The target was the HTH-type transcriptional regulator SarZ.

Target sequence: MNNSILDGQLCFSLYSVSNALTRQYRPFLKEFDLTYPQFVVLLALYDQDNISLKELGEKTLFDSGTLTPLVQKLEAKEFLNRVSIAEDERVKKVILTDKARELKDQILDIPNQMRCSMRMSDEELATLKQLSKNLLQDL

Starting nanobody, numbered sequentially along the chain: QVQLQESGGGLVQAGGSLRLSCAASGSVSSDAYMGWYRQAPGKQREFVAISKGDNTNYAGSVKGRFTISRDNAKNTVYLQMNSLEPEDTAVYYCNVGQGDNPYWGQGTQVTVSA

This is the structural model for those sequences.
Amino acid sequence: MNNSILDGQLCFSLYSVSNALTRQYRPFLKEFDLTYPQFVVLLALYDQDNISLKELGEKTLFDSGTLTPLVQKLEAKEFLNRVSIAEDERVKKVILTDKARELKDQILDIPNQMRCSMRMSDEELATLKQLSKNLLQDL
Amino acid sequence: QVQLQESGGGLVQAGGSLRLSCAASGSVSSDAYMGWYRQAPGKQREFVAISKGDNTNYAGSVKGRFTISRDNAKNTVYLQMNSLEPEDTAVYYCNVGQGDNPYWGQGTQVTVSA
């Protein structure tokens, strides 16, 4: 039985889990010079390359104010390029570089390596994922 | 700062066994990630096995044949490799993940002959 005001708050629980989980990724991501949000952007592009910034925002759930700096940083790190469509200079496509494609298998395996940080069973994690997805749809 | 020294590599016939050791110097938390990766000729480095606390995980290709274990008092991680096949031939690297940083050993060669 918890008597702490924070322990009773669902928002604190979710916030704390997000921060703790993100922190666990750091030693794996530092090998590739990536932050966790940059890793999320790459995961979306590994799933579907050559998409607009709008489409990328929809896949990652980042707003444009968050997404644009992430894409700029990844471009500077040579993981992707932004390419204007010749007929519409306002539409930019985001395309992975050869560097990013060569690293794909290593980067995609990071979640498998991270599995050992979680004591929960595969069934419990699947349930947690589904409940989180349901909650996110309401927000 | 963590420094890693691997040992136990060598030449073995298919079906044989080897045990790799990796001693860490410096301050290593008992809750740090410690693991093994390998790189075969012409291939990218790949994950083999990892531990954190009493939890472990393995690459699918080695599950059931390899066992990672850890002696926190000695800051040492082991990889017991059984039922070795030529496809396991690679340089094996020890890894420690602590805080924000990965640390890597120099690697030890494992060669499995047919």
């Amino acid at each position: 039985m918890n008597n702490s005001i924070l322990d009773g708050q669902l928002c604190f629980s979710l916030y704390s889990v997000s921060n703790a989980l993100t922190r666990q990724y750091r030693p794996f991501l530092k090998e590739f010079d990536l932050t966790y949000p940059q890793f999320v952007v790459l995961l979306a592009l590994y799933d579907q390359d050559n998409i607009s910034l709008k489409e990328l925002g929809e896949k990652t759930l980042f707003d444009s104010g968050t997404l644009t700096p992430l894409v700029q940083k990844l471009e500077a790190k040579e993981f992707l390029n932004r390419v204007s469509i010749a007929e519409d200079e306002r539409v930019k496509k985001v395309i992975l570089t050869d560097k990013a494609r060569e690293l794909k298998d290593q980067i995609l395996d990071i979640p498998n390596q991270m599995r050992c940080s979680m004591r929960m069973s595969d069934e419990e994690l699947a349930t947690l994922k589904q409940l989180s997805k349901n909650l996110l749809q309401d927000l | 700062q963590v420094q890693l020294q691997e040992s136990g590599g060598g030449l073995v016939q298919a079906g044989g066994s080897l045990r790799l050791s990796c001693a860490a110097s410096g301050s290593v938390s008992s809750d740090a990630y410690m693991g093994w990766y390998r790189q075969a000729p012409g291939k990218q480095r790949e994950f083999v096995a990892i531990s954190k606390g009493d939890n472990t995980n393995y690459a699918g290709s080695v599950k059931g044949r390899f066992t990672i274990s850890r002696d926190n008092a000695k800051n040492t991680v082991y990889l017991q490799m059984n039922s070795l096949e030529p496809e396991d031939t690679a340089v094996y690297y020890c890894n420690v993940g602590q805080g924000d940083n990965p640390y890597w050993g120099q690697g030890t060669q494992v060669t499995v002959s047919a």

All structures and binding effects described here were computed, and only experiments could confirm them.

The first trial made N55P in CDR2, where the binder's Asn55 lay against the target's Cys116 and hydrogen-bonded to its backbone. Predicted binding weakened. Proline still touched Cys116 and also reached the target's Arg119, but the hydrogen bond was gone, and the extra contact apparently did not make up for it.

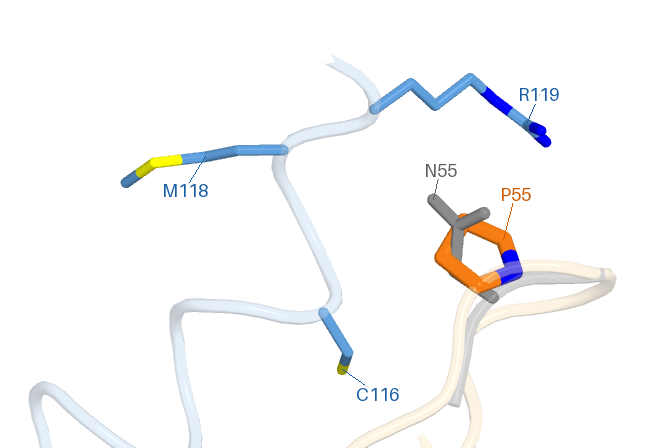
N55P beside the target's Cys116, Met118 and Arg119, with the old side chain gray, the new one orange and target residues blue. The close-ups each come from a single predicted structure, whose polar contacts are dashed; the text goes by what most predictions agree on, which may be fewer bonds.

N57S altered another CDR2 asparagine, which hydrogen-bonded to both the backbone and side chain of the target's Asn112. Modelled binding deteriorated sharply, and no reliable complex emerged. Serine is shorter and may have been unable to span the gap.

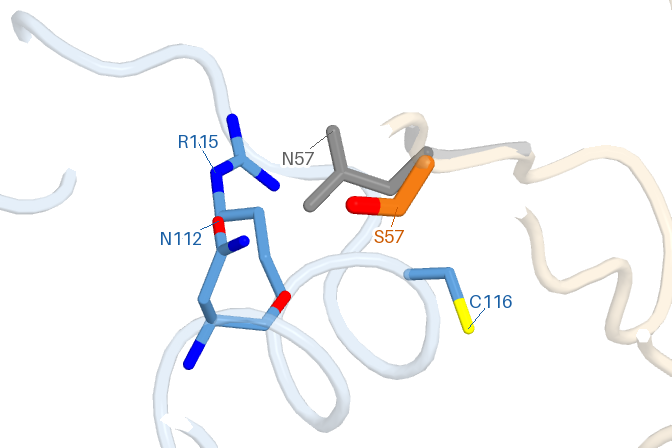
N57S laid onto the earlier design's pose, near the target's Asn112, Arg115 and Cys116.

D100V replaced a CDR3 aspartate that rested against the target's Arg26 and formed a salt bridge with it. Predicted affinity dropped far below that of the working design, with no dependable binding orientation. Valine cannot pair with a positive charge, so the missing salt bridge was the likely cause.

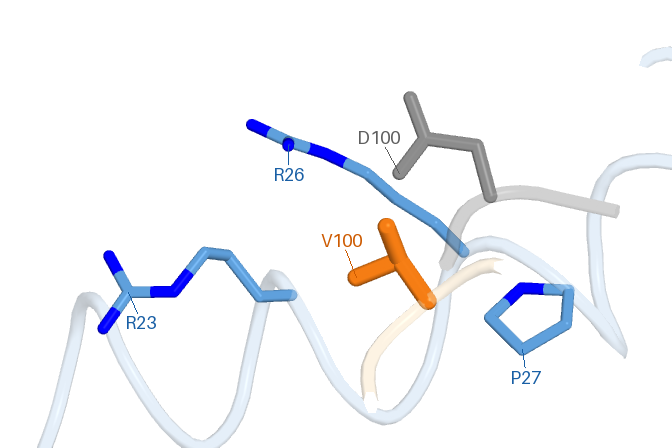
D100V near the target's Arg23, Arg26 and Pro27.

The next trial, N55D, put an acid in place of the amide bonded to the backbone of the target's Cys116. With this mutation, computed affinity fell steeply, and the binder could not be placed with confidence. Aspartate cannot donate a hydrogen bond as asparagine can, but without a trustworthy structure the size of the loss went unexplained.

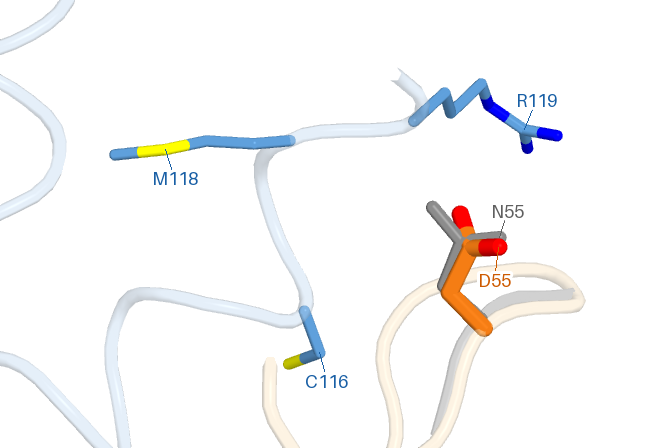
N55D near the target's Cys116, Met118 and Arg119.

Y33A changed a CDR1 tyrosine that hydrogen-bonded to the target's Gln24 and lay against Pro27, Phe28, Cys116 and Ser117. The mutation seemed to hurt predicted binding badly, leaving no convincing pose. A methyl group probably could not fill the space that the ring had occupied.

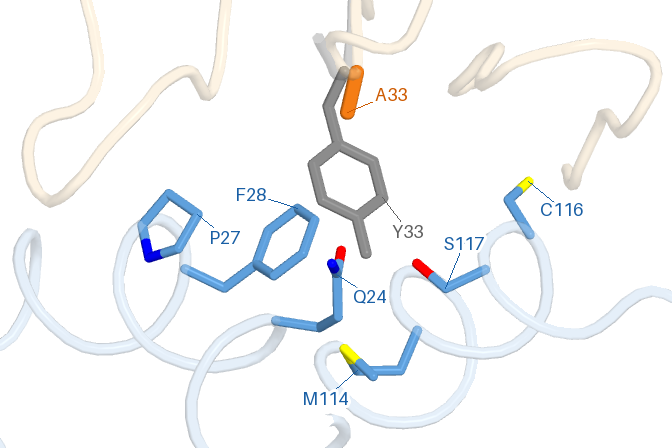
Y33A among the target's Gln24, Pro27, Phe28, Cys116 and Ser117.

Y33S exchanged the same ring, with its Gln24 bond and broad packing, for a small side chain bearing a hydroxyl. The variant's computed binding strength shrank. Serine only grazed the target's Phe28. The binder's Ile50 gained contact with the target's Gln113, while its Asn57 lost the bond to the Asn112 side chain. A hydroxyl without the ring appeared to be a poor substitute.

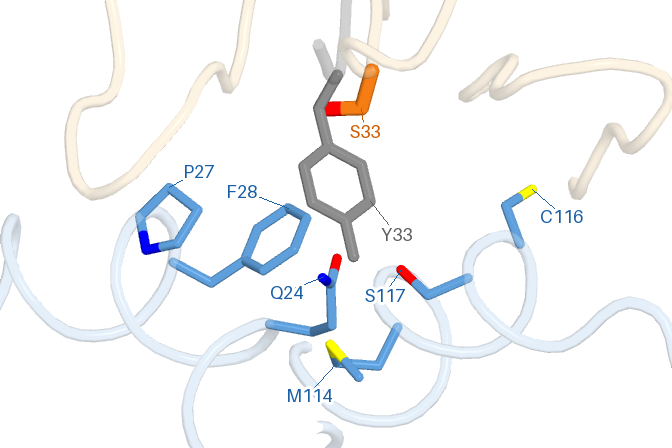
Y33S among the target's Gln24, Pro27, Phe28, Cys116 and Ser117.

I50V removed one carbon from a CDR2 isoleucine that sat against the target's Phe28 and Cys116. Binding was predicted to deteriorate. Valine touched Gln113 and Cys116 but no longer reached Phe28. The binder's Tyr33 gained a hydrogen bond to the target's Ser117 yet lost its packing on Pro27, Cys116 and Ser117, suggesting that the two binder residues worked as one hydrophobic patch.

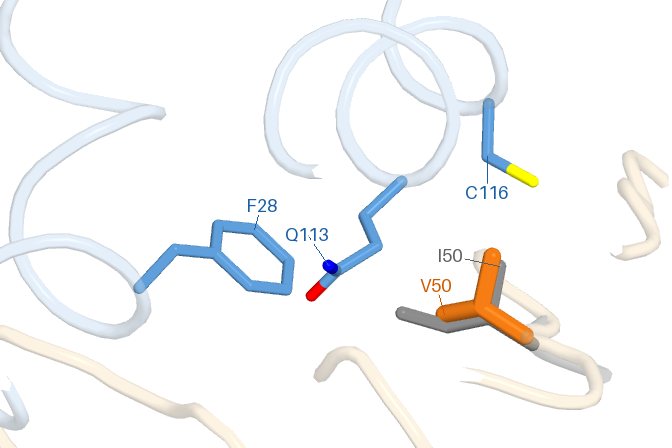
I50V beside the target's Phe28, Gln113 and Cys116.

Y33F removed the hydroxyl from the tyrosine that bonded to the target's Gln24 and covered Pro27, Phe28, Cys116 and Ser117. Predicted affinity improved over the working design, and the mutation was carried forward. Phenylalanine gave up the hydrogen bond and the Pro27 contact but lay against Gln24, Phe28, Cys116 and Ser117, while the binder's Ile50 picked up Gln113. Taken with alanine and serine, this pointed to the ring as the useful part. Burying a hydroxyl costs it its bonds to water, a price the Gln24 bond may not have repaid.

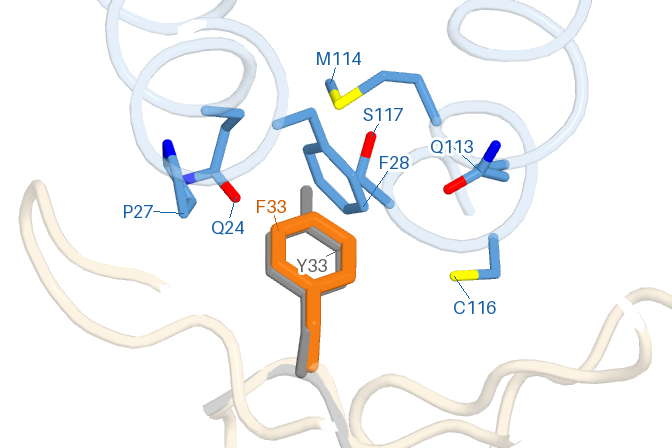
Y33F among the target's Gln24, Pro27, Phe28, Cys116 and Ser117.

D100W, made on the Y33F design, put a large aromatic group in place of the aspartate paired with the target's Arg26. Modelled affinity plunged, and no credible complex was found. Tryptophan can stack against arginine, but like valine it lacks a negative charge, which seemed to be what this position needed.

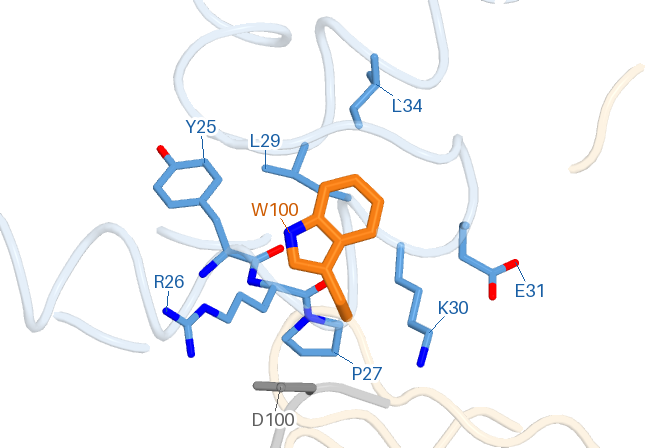
D100W laid onto the earlier design's pose, near the target's Arg26, Pro27, Lys30 and Glu31.

G97K added a long side chain in CDR3, where glycine had only brushed the target's Pro27. The mutation appeared to help computed binding and joined Y33F in the working design. Lysine lay against the target's Pro27 and Phe28, although the binder's Pro102 lost contact with Lys30. No salt bridge appeared, so the gain probably came from lysine's hydrocarbon stem covering nonpolar surface.

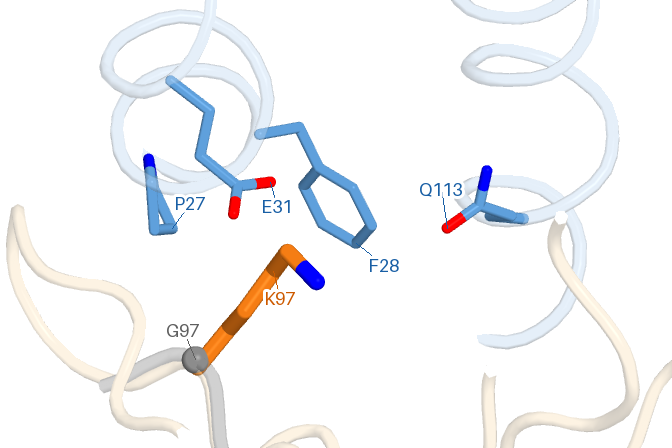
G97K near the target's Pro27, Phe28, Glu31 and Gln113.

N55D was then tried on the Y33F+G97K design, where Asn55 still touched the target's Cys116 and bonded to its backbone. Predicted binding strength stayed about the same, and the mutation was not kept. Aspartate lost the backbone bond but remained against Cys116 and formed a salt bridge with the target's Arg119. Elsewhere, the binder's Gln44 and Ile50 lost their packing on Gln106 and Cys116, respectively. The new charge pair may have offset these losses. The contrast with the earlier N55D trial suggested that a better anchored binder could absorb the exchange.

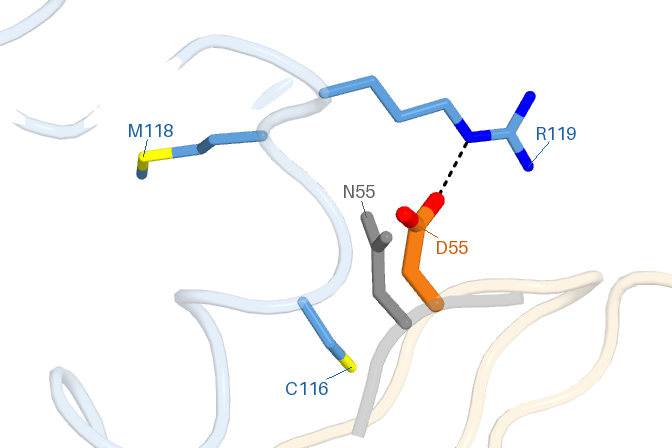
N55D in the Y33F+G97K design, near the target's Cys116, Met118 and Arg119.

F33I substituted a branched aliphatic side chain for the ring that now rested on the target's Phe28, Cys116 and Ser117. Modelled binding deteriorated. Isoleucine retained only Phe28, and the binder's Ile50 lost Gln113. Hydrophobicity alone seemed insufficient, presumably because it took the breadth of a ring to reach all three residues.

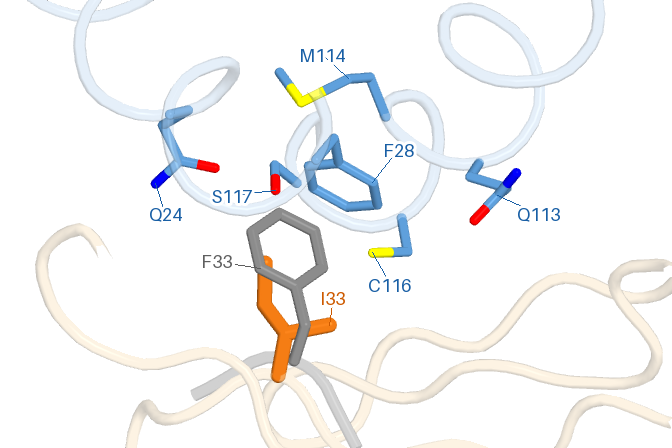
F33I among the target's Phe28, Gln113, Cys116 and Ser117.

G99V changed another CDR3 glycine that made only slight contact with the target's Pro27. Predicted affinity diminished relative to the working design. Valine merely skimmed the target's Arg23 and Pro27, so the contacts did not explain the loss. The loop may have needed glycine's backbone freedom.

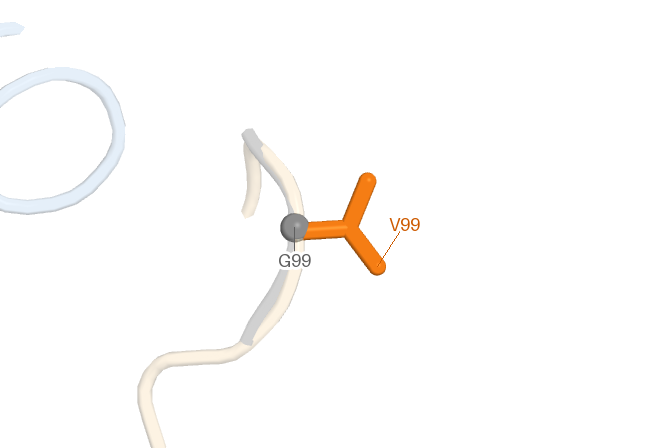
G99V, with no target residue close enough to be drawn.

T56N altered a CDR2 threonine in glancing contact with the target's Cys116. Computed affinity stayed roughly where it was, and threonine was retained. Asparagine touched Cys116 just as lightly, and the binder's Pro102 regained Lys30. This peripheral side chain probably contributed little in either form.

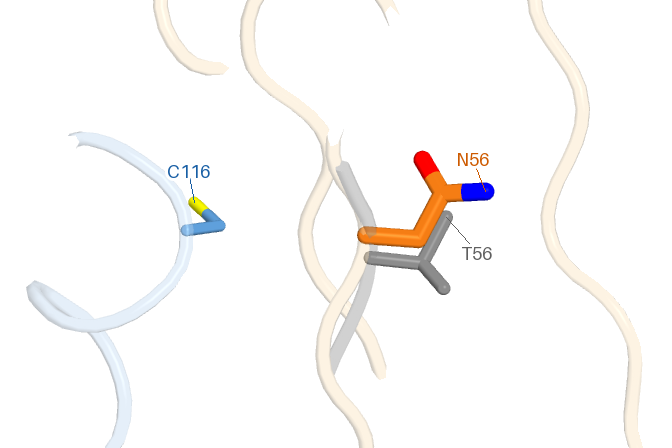
T56N beside the target's Cys116.

I50F enlarged the isoleucine that by now contacted the target's Phe28, Gln113 and Cys116. The mutation was predicted to hurt binding severely and was not adopted. Phenylalanine kept only Gln113, while the binder's Asn57 came to rest on Cys116. Since valine had also lost Phe28, the site appeared to demand a close fit, with one replacement too short and the other too bulky.

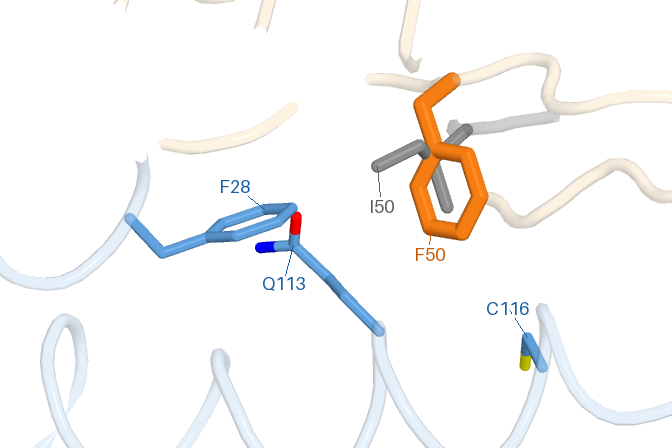
I50F beside the target's Phe28, Gln113 and Cys116.

The best design overall was Y33F+G97K, with a confidently modelled interface and far stronger predicted binding than the starting nanobody.

Final sequence: QVQLQESGGGLVQAGGSLRLSCAASGSVSSDAFMGWYRQAPGKQREFVAISKGDNTNYAGSVKGRFTISRDNAKNTVYLQMNSLEPEDTAVYYCNVKQGDNPYWGQGTQVTVSA

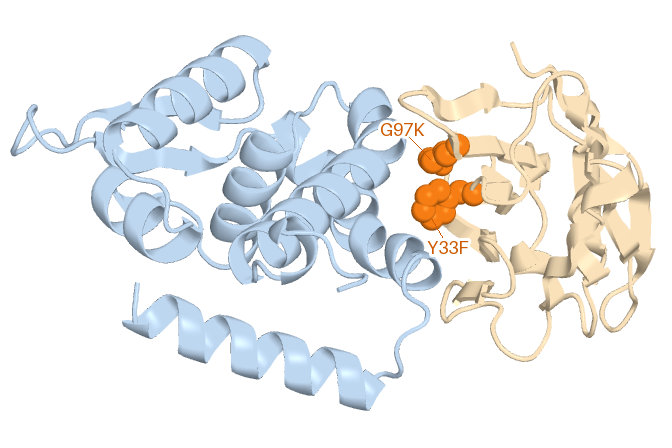
The final complex, with the target pale blue, the binder pale orange and the side chains of Y33F+G97K as orange spheres.

Against SarZ, the predictions favored close nonpolar packing around the target's Pro27, Phe28 and Cys116. On the binder, that meant an aromatic ring at position 33, preferably phenylalanine, isoleucine at 50, and a long side chain such as lysine at 97. They also favored keeping Asp100 opposite the target's Arg26, Asn57 opposite Asn112, and Asn55 against the Cys116 backbone, although aspartate at 55 was tolerated once Y33F+G97K was in place.

Further contacts went untested, including hydrogen bonds from the binder's Tyr37, Gln44, Asn101 and Trp104 to the target's Gln113, Gln106, Lys30 and Glu31, respectively. The changes the predictions disfavored were small or aliphatic residues at 33, a smaller or bulkier residue at 50, proline at 55, serine at 57, valine at 99, and hydrophobic replacements for the acid at 100.